# A nanobody interface on the NatE acetyltransferase of a flatworm

A histidine on an exposed strand was the most distinctive feature of this site. Its ring was polar and aromatic, while its neighbours along the strand were mostly greasy, so a binder had to satisfy both characters at once. The target was the N-terminal methionine N(alpha)-acetyltransferase NatE from Platyhelminthes, an enzyme that acetylates the starts of protein chains. The binder was a nanobody. Structures and binding effects alike were model predictions here, and none should be taken as an experimental finding.

Target sequence: MYKKIELGQLTPHNIKQFRLINQTVFPVTYTEKFYSDVLKNSKMCRLAYFNDIVVGAVSYRIENVVVKNVDLSADDNYGQTSQTVKKCYIMTLGCLAPYRGYGVGTLMLKHVIKSCLKHGGIKSIYLHVHVGNEGAVAFYKRLVLKSLER

Starting binder sequence: EVQLVESGGGLVEAGGSLRLSCVASGLTFKLANMAWFRQVPGQEREFVSHISKDGSSTYYADSVKGRFTISRDNAKNAMYLQMNELKPDDTAVYYCAARVRVPNEGILNIKIDFWGQGTQVTVSS

The two are predicted to dock like this:
């Protein structure tokens, strides 16, 4: 079987596939406003194709965030500053269970990193994982373990 | 697999005390900055307290300063929240969060927050 993993842009013609991925992968239901906002900023969304079948998707946004004496973020920056910084928030990143382990998630994350680097001025990429989401946990745990072995 | 298991929640009268625990497995606990958040239905999740990975720095939301104490035991892969002088306003689901940084060579930090399922704390008047 030939393996071809590619990313494609979100369009009004394929938004239904993006919805299906989110409904299948995530335990939460996203609002119609979420989907319309993602369409308006479609360059910050990609569908992942495995042999021309949509098997995953990523959506993200660039936020201007005021950093102050805040919790976990402050620890990273010694956040005694009230300055505005740019952060990239990964809102969704997921892949259908049968297609995990083929590098789909890694390709999507690499795209987000590359997009942030081209944008410029972005200090960090931020995301949340609930421990009940075993696929996401496995993916991000592996990413963390690789960094420790360097 | 990563697990963050909160425990120690329950029903308590105002002025009482509770001790929350969060036990982690499947991640390198000593490298995680740990936090407690809480959430009342219909409201945004609220920061409660944070403790750095080596335990040297702690932070508290103004609403809990002087009443709550965060601590950690890296040998047991556990974080704790001692909650004293509880008020009805402290009623919420309390979530354990672990933030782990993945270095990206050169310029970007990737921060991953792992979230537990939460434990209910109810303070009656």
């Amino acid at each position: 079987m030939y393996k071809k993993i590619e990313l494609g842009q979100l369009t009004p013609h394929n938004i239904k596939q993006f919805r299906l991925i989110n409904q299948t992968v995530f335990p939460v239901t996203y609002t119609e406003k979420f989907y319309s906002d993602v369409l308006k900023n479609s360059k910050m969304c990609r569908l992942a194709y495995f042999n021309d079948i949509v098997v995953g998707a990523v959506s993200y946004r660039i936020e201007n965030v005021v950093v102050k004496n805040v919790d976990l973020s402050a620890d990273d920056n010694y956040g005694q500053t009230s300055q505005t910084v740019k952060k990239c928030y990964i809102m969704t990143l997921g892949c259908l269970a049968p297609y995990r382990g083929y590098g789909v998630g890694t390709l999507m994350l690499k795209h987000v990193i590359k997009s942030c680097l081209k944008h410029g001025g972005i200090k960090s990429i931020y995301l949340h994982v609930h421990v009940g989401n075993e696929g996401a946990v496995a993916f991000y745990k592996r990413l963390v373990l690789k960094s420790l072995e360097r | 697999e990563v697990q963050l298991v909160e425990s120690g929640g329950g029903l308590v009268e105002a002025g009482g005390s509770l001790r929350l625990s969060c036990v982690a497995s499947g991640l390198t606990f000593k490298l995680a900055n740990m936090a407690w958040f809480r959430q009342v239905p219909g409201q945004e999740r609220e920061f409660v307290s944070h403790i750095s990975k080596d335990g040297s720095s702690t932070y508290y939301a103004d609403s809990v300063k002087g009443r709550f104490t965060i601590s950690r035991d890296n040998a047991k892969n556990a974080m704790y929240l001692q909650m004293n002088e509880l008020k009805p306003d402290d009623t919420a689901v309390y979530y354990c969060a672990a933030r782990v940084r993945v270095p990206n060579e050169g310029i970007l930090n990737i921060k991953i927050d792992f979230w537990g399922q939460g434990t209910q704390v109810t303070v009656s008047s």

Residues were numbered sequentially along each chain as shown. The histidine was the target's H128, on the strand running from I125 to V131. In the starting design, the binder's long CDR3 lay along that strand, and N109, K111, D113 and W115 paired with it backbone to backbone. W115 also packed on H128 and hydrogen-bonded to it. Further hydrophobic CDR3 residues met the target's helices around I113, L117, L143 and V144, and A35, H50 and R99 touched L72 in a target loop. Each trial below is compared with the parent, meaning the best design at that point.

## CDR2 and the two ends of the interface

Trial 1 changed H to Y at position 50, in CDR2. The predicted effect of this mutation on binding was neutral, and the parent was kept. H50 had packed on the target's L72, whereas Y50 packed on D76 and Y78. One apparent reason is that the larger aromatic ring found a replacement surface for the one it left.

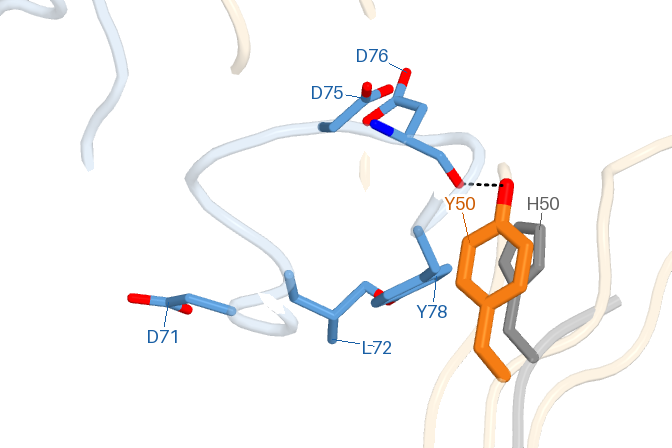
Close-up of H to Y at position 50, with the old side chain in gray, the new one in orange and the target's D71, L72, D75, D76 and Y78 in blue. Only one of the repeated predictions is pictured each time, with dashes for its possible hydrogen bonds; the text goes by what most predictions agree on, which may be fewer bonds.

Trial 2 combined T to Y at position 28 and L to W at position 31, both in CDR1, with I to Q at position 112 in CDR3. Relative to the parent, modelled binding deteriorated greatly, and the mutations were dropped. T28 had made no steady contact, L31 had packed on L148, and I112 had packed on L127 and Y140. The model settled on no reliable placement for the variant, so its new contacts could not be read. Polar Q in place of greasy I may have contributed, but the three changes were not separated.

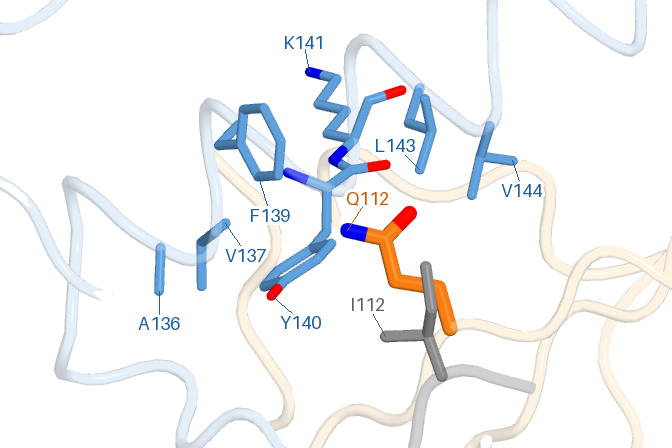
Close-up of I to Q at position 112, with the variant laid onto the earlier design's pose beside the target's A136, V137, F139, Y140, K141, L143 and V144.

Trial 3 paired L to Y at position 108 with F to Y at position 114, both in CDR3. Under this variant, interaction with the target was predicted to be strongly disfavoured, and the parent stood. L108 had packed on L117 and I122, and F114 on V129. Again no dependable pose emerged. Both mutations added a polar hydroxyl where the parent's side chains had met hydrophobic residues, which may have been unwelcome at one position or both.

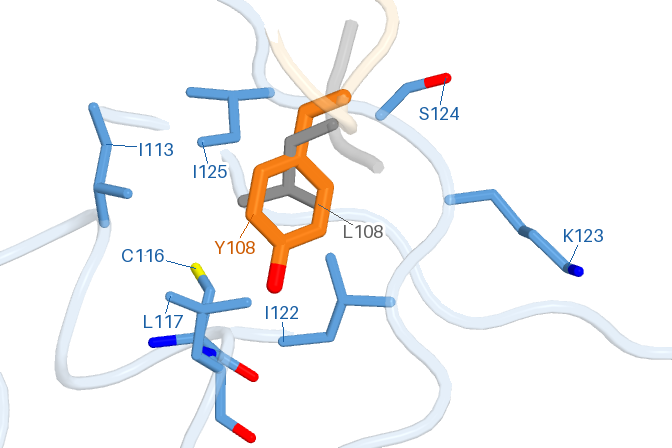
Close-up of L to Y at position 108, shown with the target's I113, C116, L117, I122, K123, S124 and I125.

## CDR3 along the strand

Trial 4 joined N to P at position 109 with D to Y at position 113. The annotation for the pair was affinity-enhancing by prediction, and the design became the new parent. P109 kept the backbone pairing with I125 and added packing on S124. D113 had hydrogen-bonded to H128 and packed on it. Y113 lost that hydrogen bond but packed on L72, Y126 and H128, while its backbone pairing with L127 and V129 persisted. The broader aromatic surface of Y is a plausible reason, although the trial could not divide the credit.

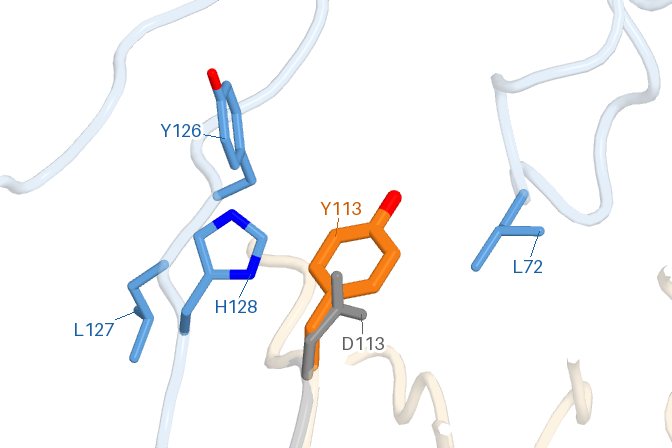
Close-up of D to Y at position 113, shown with the target's L72, Y126, L127 and H128.

Trial 5 changed R to Y at position 99, at the start of CDR3. The predicted effect on binding was negative, and the parent was retained. R99 had packed on L72. Y99 only grazed L72, A74, D75 and D76, so the probable cost was a firm contact exchanged for several weak ones.

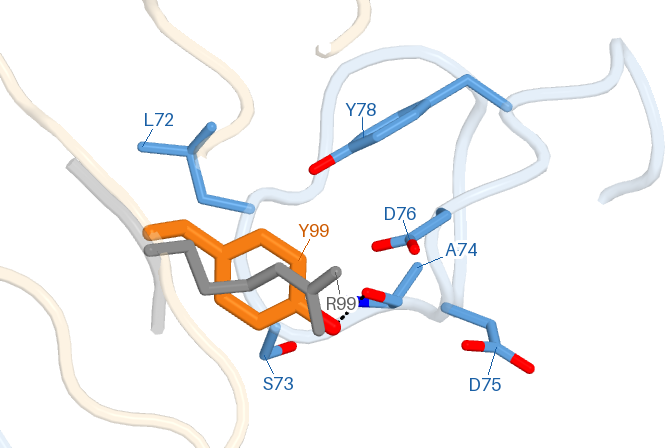
Close-up of R to Y at position 99, shown with the target's L72, S73, A74, D75, D76 and Y78.

Trial 6 combined I to E at position 107 with I to T at position 112. Relative to the parent, modelled binding deteriorated greatly, and neither mutation was carried forward. I107 had made only marginal contact with L117, while E107 packed on I113. T112 still packed on L127 and Y140, as I112 had. R99 gained a salt bridge with D76 and P103 gained packing on S147, but P109 lost S124. A charged E against the hydrophobic I113 is one possible cause; the pairing left it unproven.

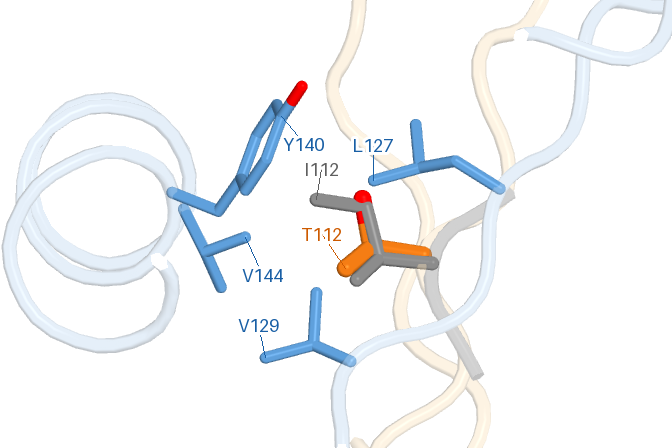
Close-up of I to T at position 112, shown with the target's L127, V129, Y140 and V144.

## The helical face and the end of CDR3

Trial 7 placed L to I at position 31 beside I to Y at position 110. Under this variant, interaction with the target was predicted to be essentially unaffected, and the parent remained. I31 packed on L148 just as L31 had. Y110 kept the contacts of I110 with L109, I113 and I125 and added L143. Preserved hydrophobic packing at both positions probably explains the small change.

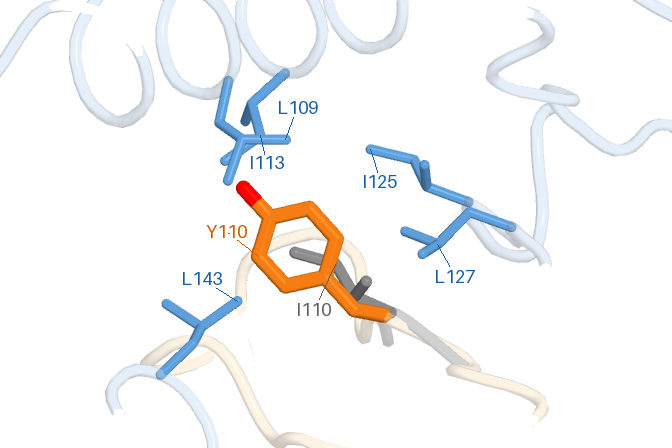
Close-up of I to Y at position 110, shown with the target's L109, I113, I125, L127 and L143.

Trial 8 brought together V to T at position 102, N to Q at position 104 and L to M at position 108. The annotation was affinity-neutral by prediction, and the parent was unchanged. T102 kept L143 but lost V144. Q104 packed on S147, where N104 had only brushed I113. M108 retained the neighbours of L108, namely C116, L117, I122, S124 and I125, and added I113. Elsewhere, H50 gained packing on Y78, while the binder's E1 came near the like-charged E134. Small gains and losses may have offset one another.

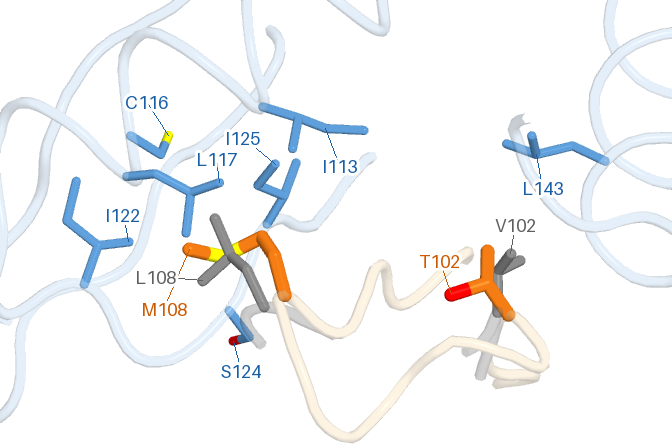
Close-up of L to M at position 108 and V to T at position 102, shown with the target's I113, C116, L117, I122, S124, I125 and L143.

Trial 9 coupled I to L at position 112 with Y to M at position 113. The predicted effect on binding was strongly negative, and the parent was kept. L112 packed on L127 and Y140, exactly as I112 had. M113 held the backbone pairing with L127 and V129 but lost the side-chain packing on L72, Y126 and H128. The missing aromatic contact is the likelier cause, though the two mutations were not tested apart.

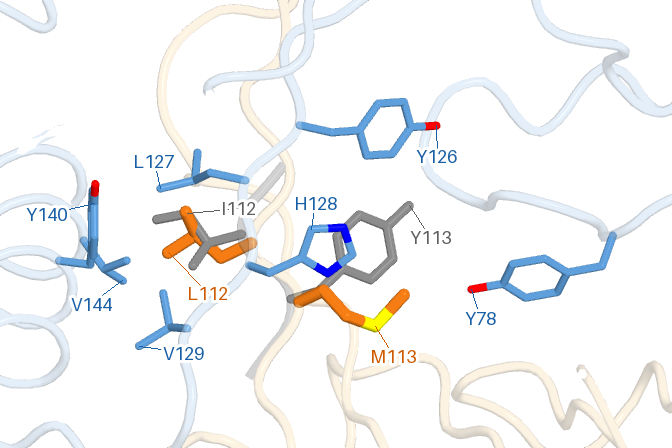
Close-up of Y to M at position 113 and I to L at position 112, shown with the target's Y78, Y126, L127, H128, V129, Y140 and V144.

Trial 10 grouped R to K at position 99, V to I at position 102 and F to S at position 114. Relative to the parent, modelled binding deteriorated greatly, and all three were set aside. In the parent, R99 had packed on L72, V102 on L143 and V144, and F114 on V129 and V137. The variant had no trustworthy pose to compare. Small, polar S could not have matched the hydrophobic bulk of F, but the cause could not be assigned.

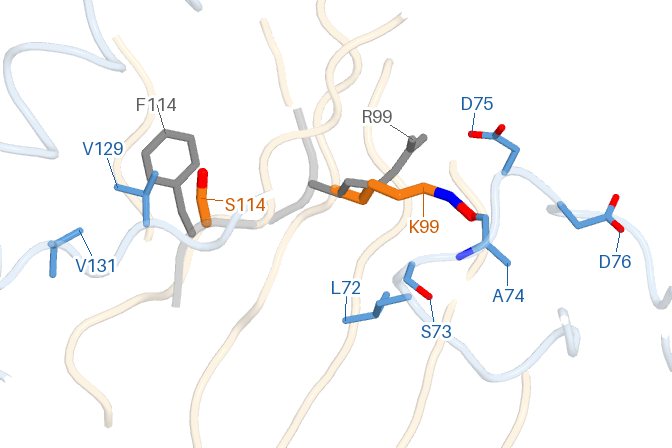
Close-up of R to K at position 99 and F to S at position 114, shown with the target's L72, S73, A74, D75, D76, V129 and V131.

Trial 11 combined P to G at position 109 with F to V at position 114. Under this variant, interaction with the target was predicted to be strongly disfavoured, and the parent stayed in place. G109 kept the backbone pairing with I125 but lost the packing on S124. F114 had packed on V129 and V137, while V114 made only slight contact with V129 and V131. Both replacements were smaller, and the lost bulk probably mattered, at one position or both.

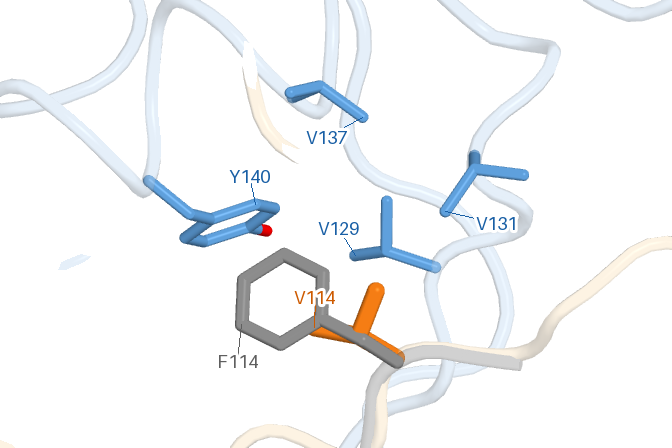
Close-up of F to V at position 114, shown with the target's V129, V131, V137 and Y140.

## The polar edge beside S124

Trial 12 united N to T at position 33 in CDR1 with I to V at position 107 and K to E at position 111 in CDR3. The annotation was affinity-enhancing by prediction, and the design became the parent. T33 packed on L72, which N33 had hardly met, and V107 packed on L117 more firmly than I107. K111 had packed on S124; E111 did so too, and added packing on Y126, a hydrogen bond to S124 and a salt bridge with K87. Its backbone pairing with I125 and L127 was intact. Opposite charge facing K87 offers a reasonable explanation, but the gain belonged to the group.

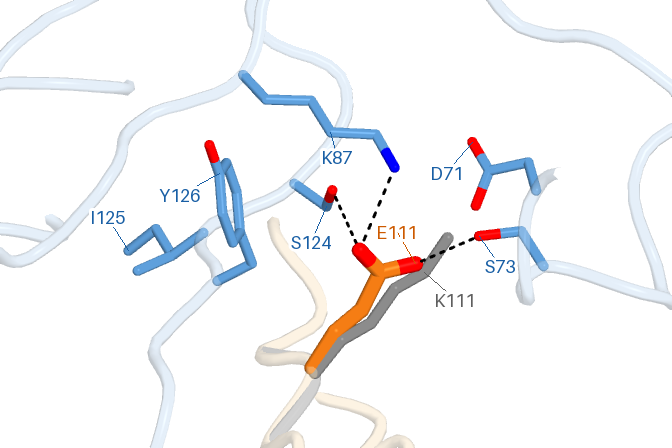
Close-up of K to E at position 111, shown with the target's D71, S73, K87, S124, I125 and Y126.

Trial 13 paired P to Y at position 109 with E to V at position 111. The predicted effect on binding was neutral, and the parent was retained. Y109 reproduced the contacts of P109 with S124 and I125. V111 gave up the salt bridge with K87 and both contacts with S124, yet kept Y126 and the backbone pairing. N104 gained I113, and H50 lost V70. Hydrophobic V may have compensated on Y126, which left the worth of the salt bridge uncertain.

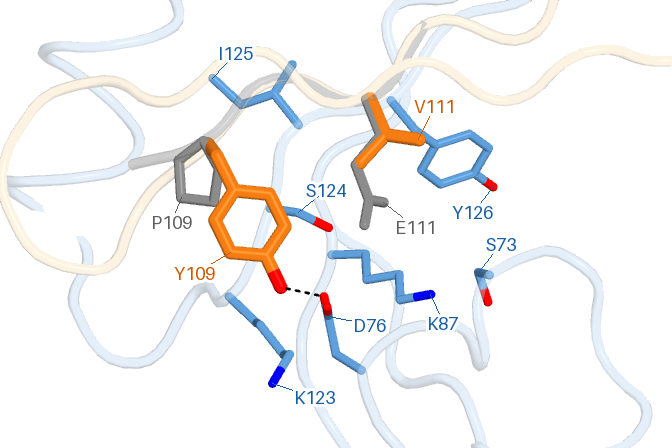
Close-up of E to V at position 111 and P to Y at position 109, shown with the target's S73, D76, K87, K123, S124, I125 and Y126.

## CDR1, the aromatic at 113 and position 107

Trial 14 changed L to F at position 31 alone. Relative to the parent, modelled binding persisted nearly unchanged, and the mutation was not adopted. L31 and F31 both packed on L148, which suggests that a hydrophobic side chain sufficed there, whether branched or aromatic.

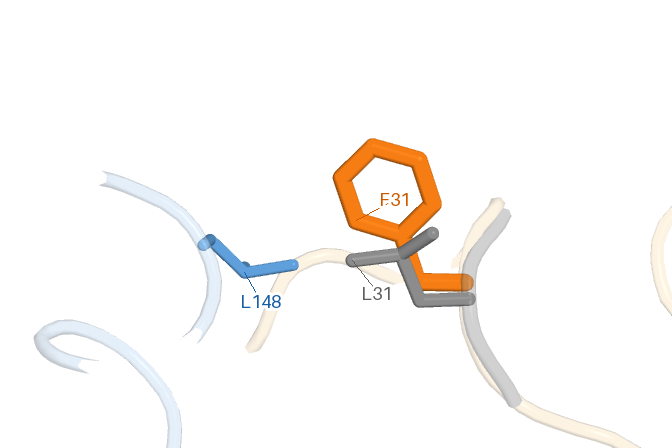
Close-up of L to F at position 31, shown with the target's L148.

Trial 15 changed Y to K at position 113 alone. Under this variant, interaction with the target was predicted to be disfavoured, and the parent was kept. K113 preserved the backbone pairing with L127 and V129 but lost the packing of Y113 on L72, Y126 and H128. L31 also lost L148, while the backbone of P103 gained a hydrogen bond to S147. The flexible, charged K lacked an aromatic face, which probably accounted for the loss.

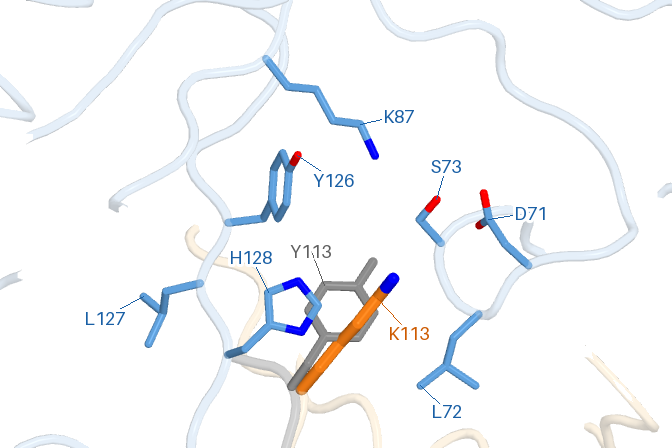
Close-up of Y to K at position 113, shown with the target's D71, L72, S73, K87, Y126, L127 and H128.

Trial 16 changed V to Y at position 107 alone. The annotation was affinity-neutral by prediction, and V107 stayed. V107 had packed on L117, whereas Y107 made no steady contact with the target. The lost contact therefore seemed to carry little weight, and the remaining contacts did not show why.

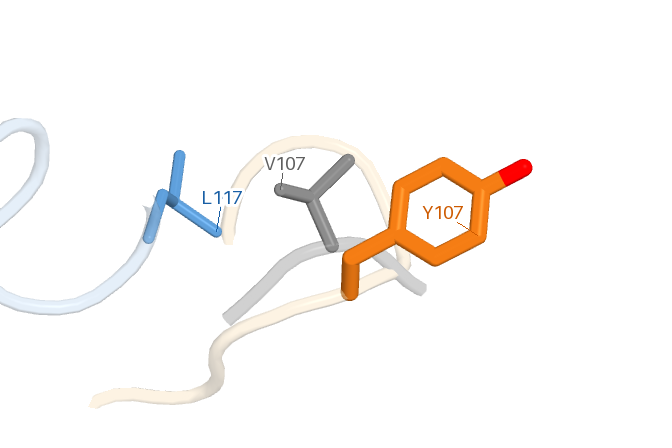
Close-up of V to Y at position 107, shown with the target's L117.

## The loop around L72

Trial 17 returned to position 99 and changed R to Y, now in a parent carrying T33, V107 and E111. The predicted effect on binding was positive, and the design became the parent. R99 had packed on L72; Y99 packed firmly on L72 and S73, and the side chain of H50 gained a hydrogen bond to the backbone of V70. The same mutation had only grazed this loop in its earlier setting. Firmer aromatic packing may explain the difference, but the contacts did not reveal which background change allowed it.

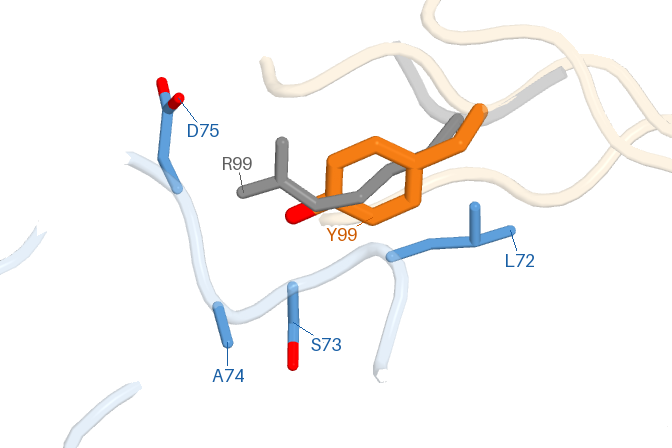
Close-up of R to Y at position 99, shown with the target's L72, S73, A74 and D75.

Trial 18 combined Y to R at position 59 in CDR2 with Y to G at position 99. Relative to the parent, modelled binding deteriorated, and the parent was left as it stood. R59 kept V70 but lost N69. G99 made no steady contact, A35 lost L72, and H50 lost both its packing on V70 and its hydrogen bond there. Glycine has no side chain with which to cover L72, a likely contributor, although the change at 59 was not isolated.

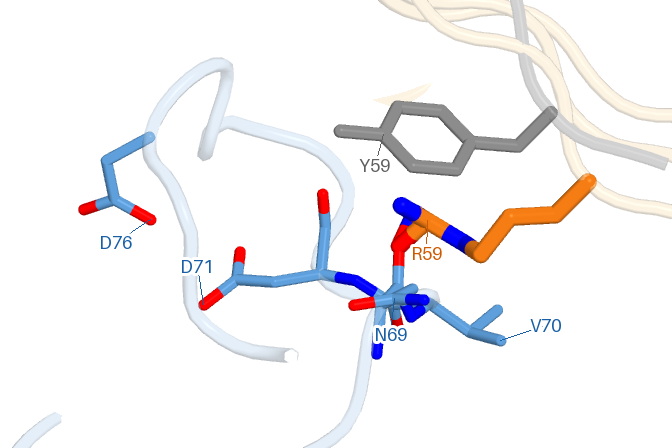
Close-up of Y to R at position 59, shown with the target's N69, V70, D71 and D76.

## The final design and what the site favoured

The parent from trial 17 was the best design overall, and its predicted binding was far better than that of the start. It carried T33, Y99, V107, P109, E111 and Y113.

Final binder sequence: EVQLVESGGGLVEAGGSLRLSCVASGLTFKLATMAWFRQVPGQEREFVSHISKDGSSTYYADSVKGRFTISRDNAKNAMYLQMNELKPDDTAVYYCAAYVRVPNEGVLPIEIYFWGQGTQVTVSS

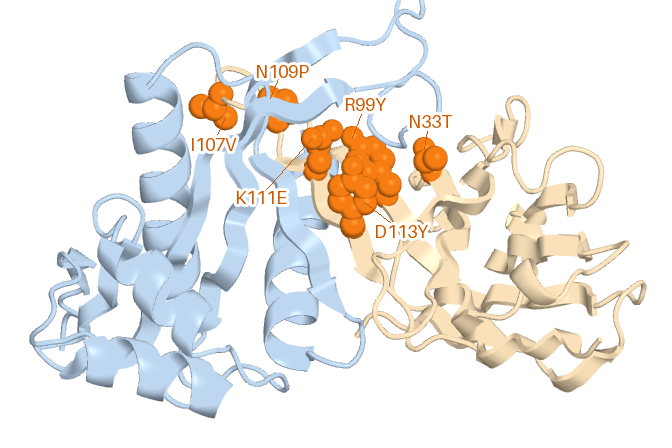
The whole final complex, with the target in pale blue, the binder in pale orange and the side chains that differ from the start as orange spheres.

The predictions favoured a CDR3 that paired with the strand from I125 to V131 and presented an aromatic side chain at position 113 to L72, Y126 and H128. Y served there; K was worse on its own, and M was far worse alongside a second change. W115, never varied, supplied the remaining contact with H128.

At 114, the predictions favoured keeping F against V129: Y, S and V all appeared in far weaker variants, though always with other mutations. Position 112, against L127 and Y140, called for similar caution, since Q, T and L each fell within poor combinations. Hydrophobic side chains suited 108 and 110 near the helices, and L, I or F seemed interchangeable at 31 against L148. Position 107 tolerated V or Y, while E there belonged to a much weaker pair.

At 109, P and Y looked serviceable, and G remained doubtful. At 111, E could reach K87 and S124, but V in a paired change fared about as well, so the salt bridge was best regarded as optional. Around L72, Y at 99 was favoured only in the later background, and its benefit depended on firm packing. The pattern to avoid, as far as the predictions went, was the loss of aromatic or hydrophobic bulk where CDR3 covered the strand.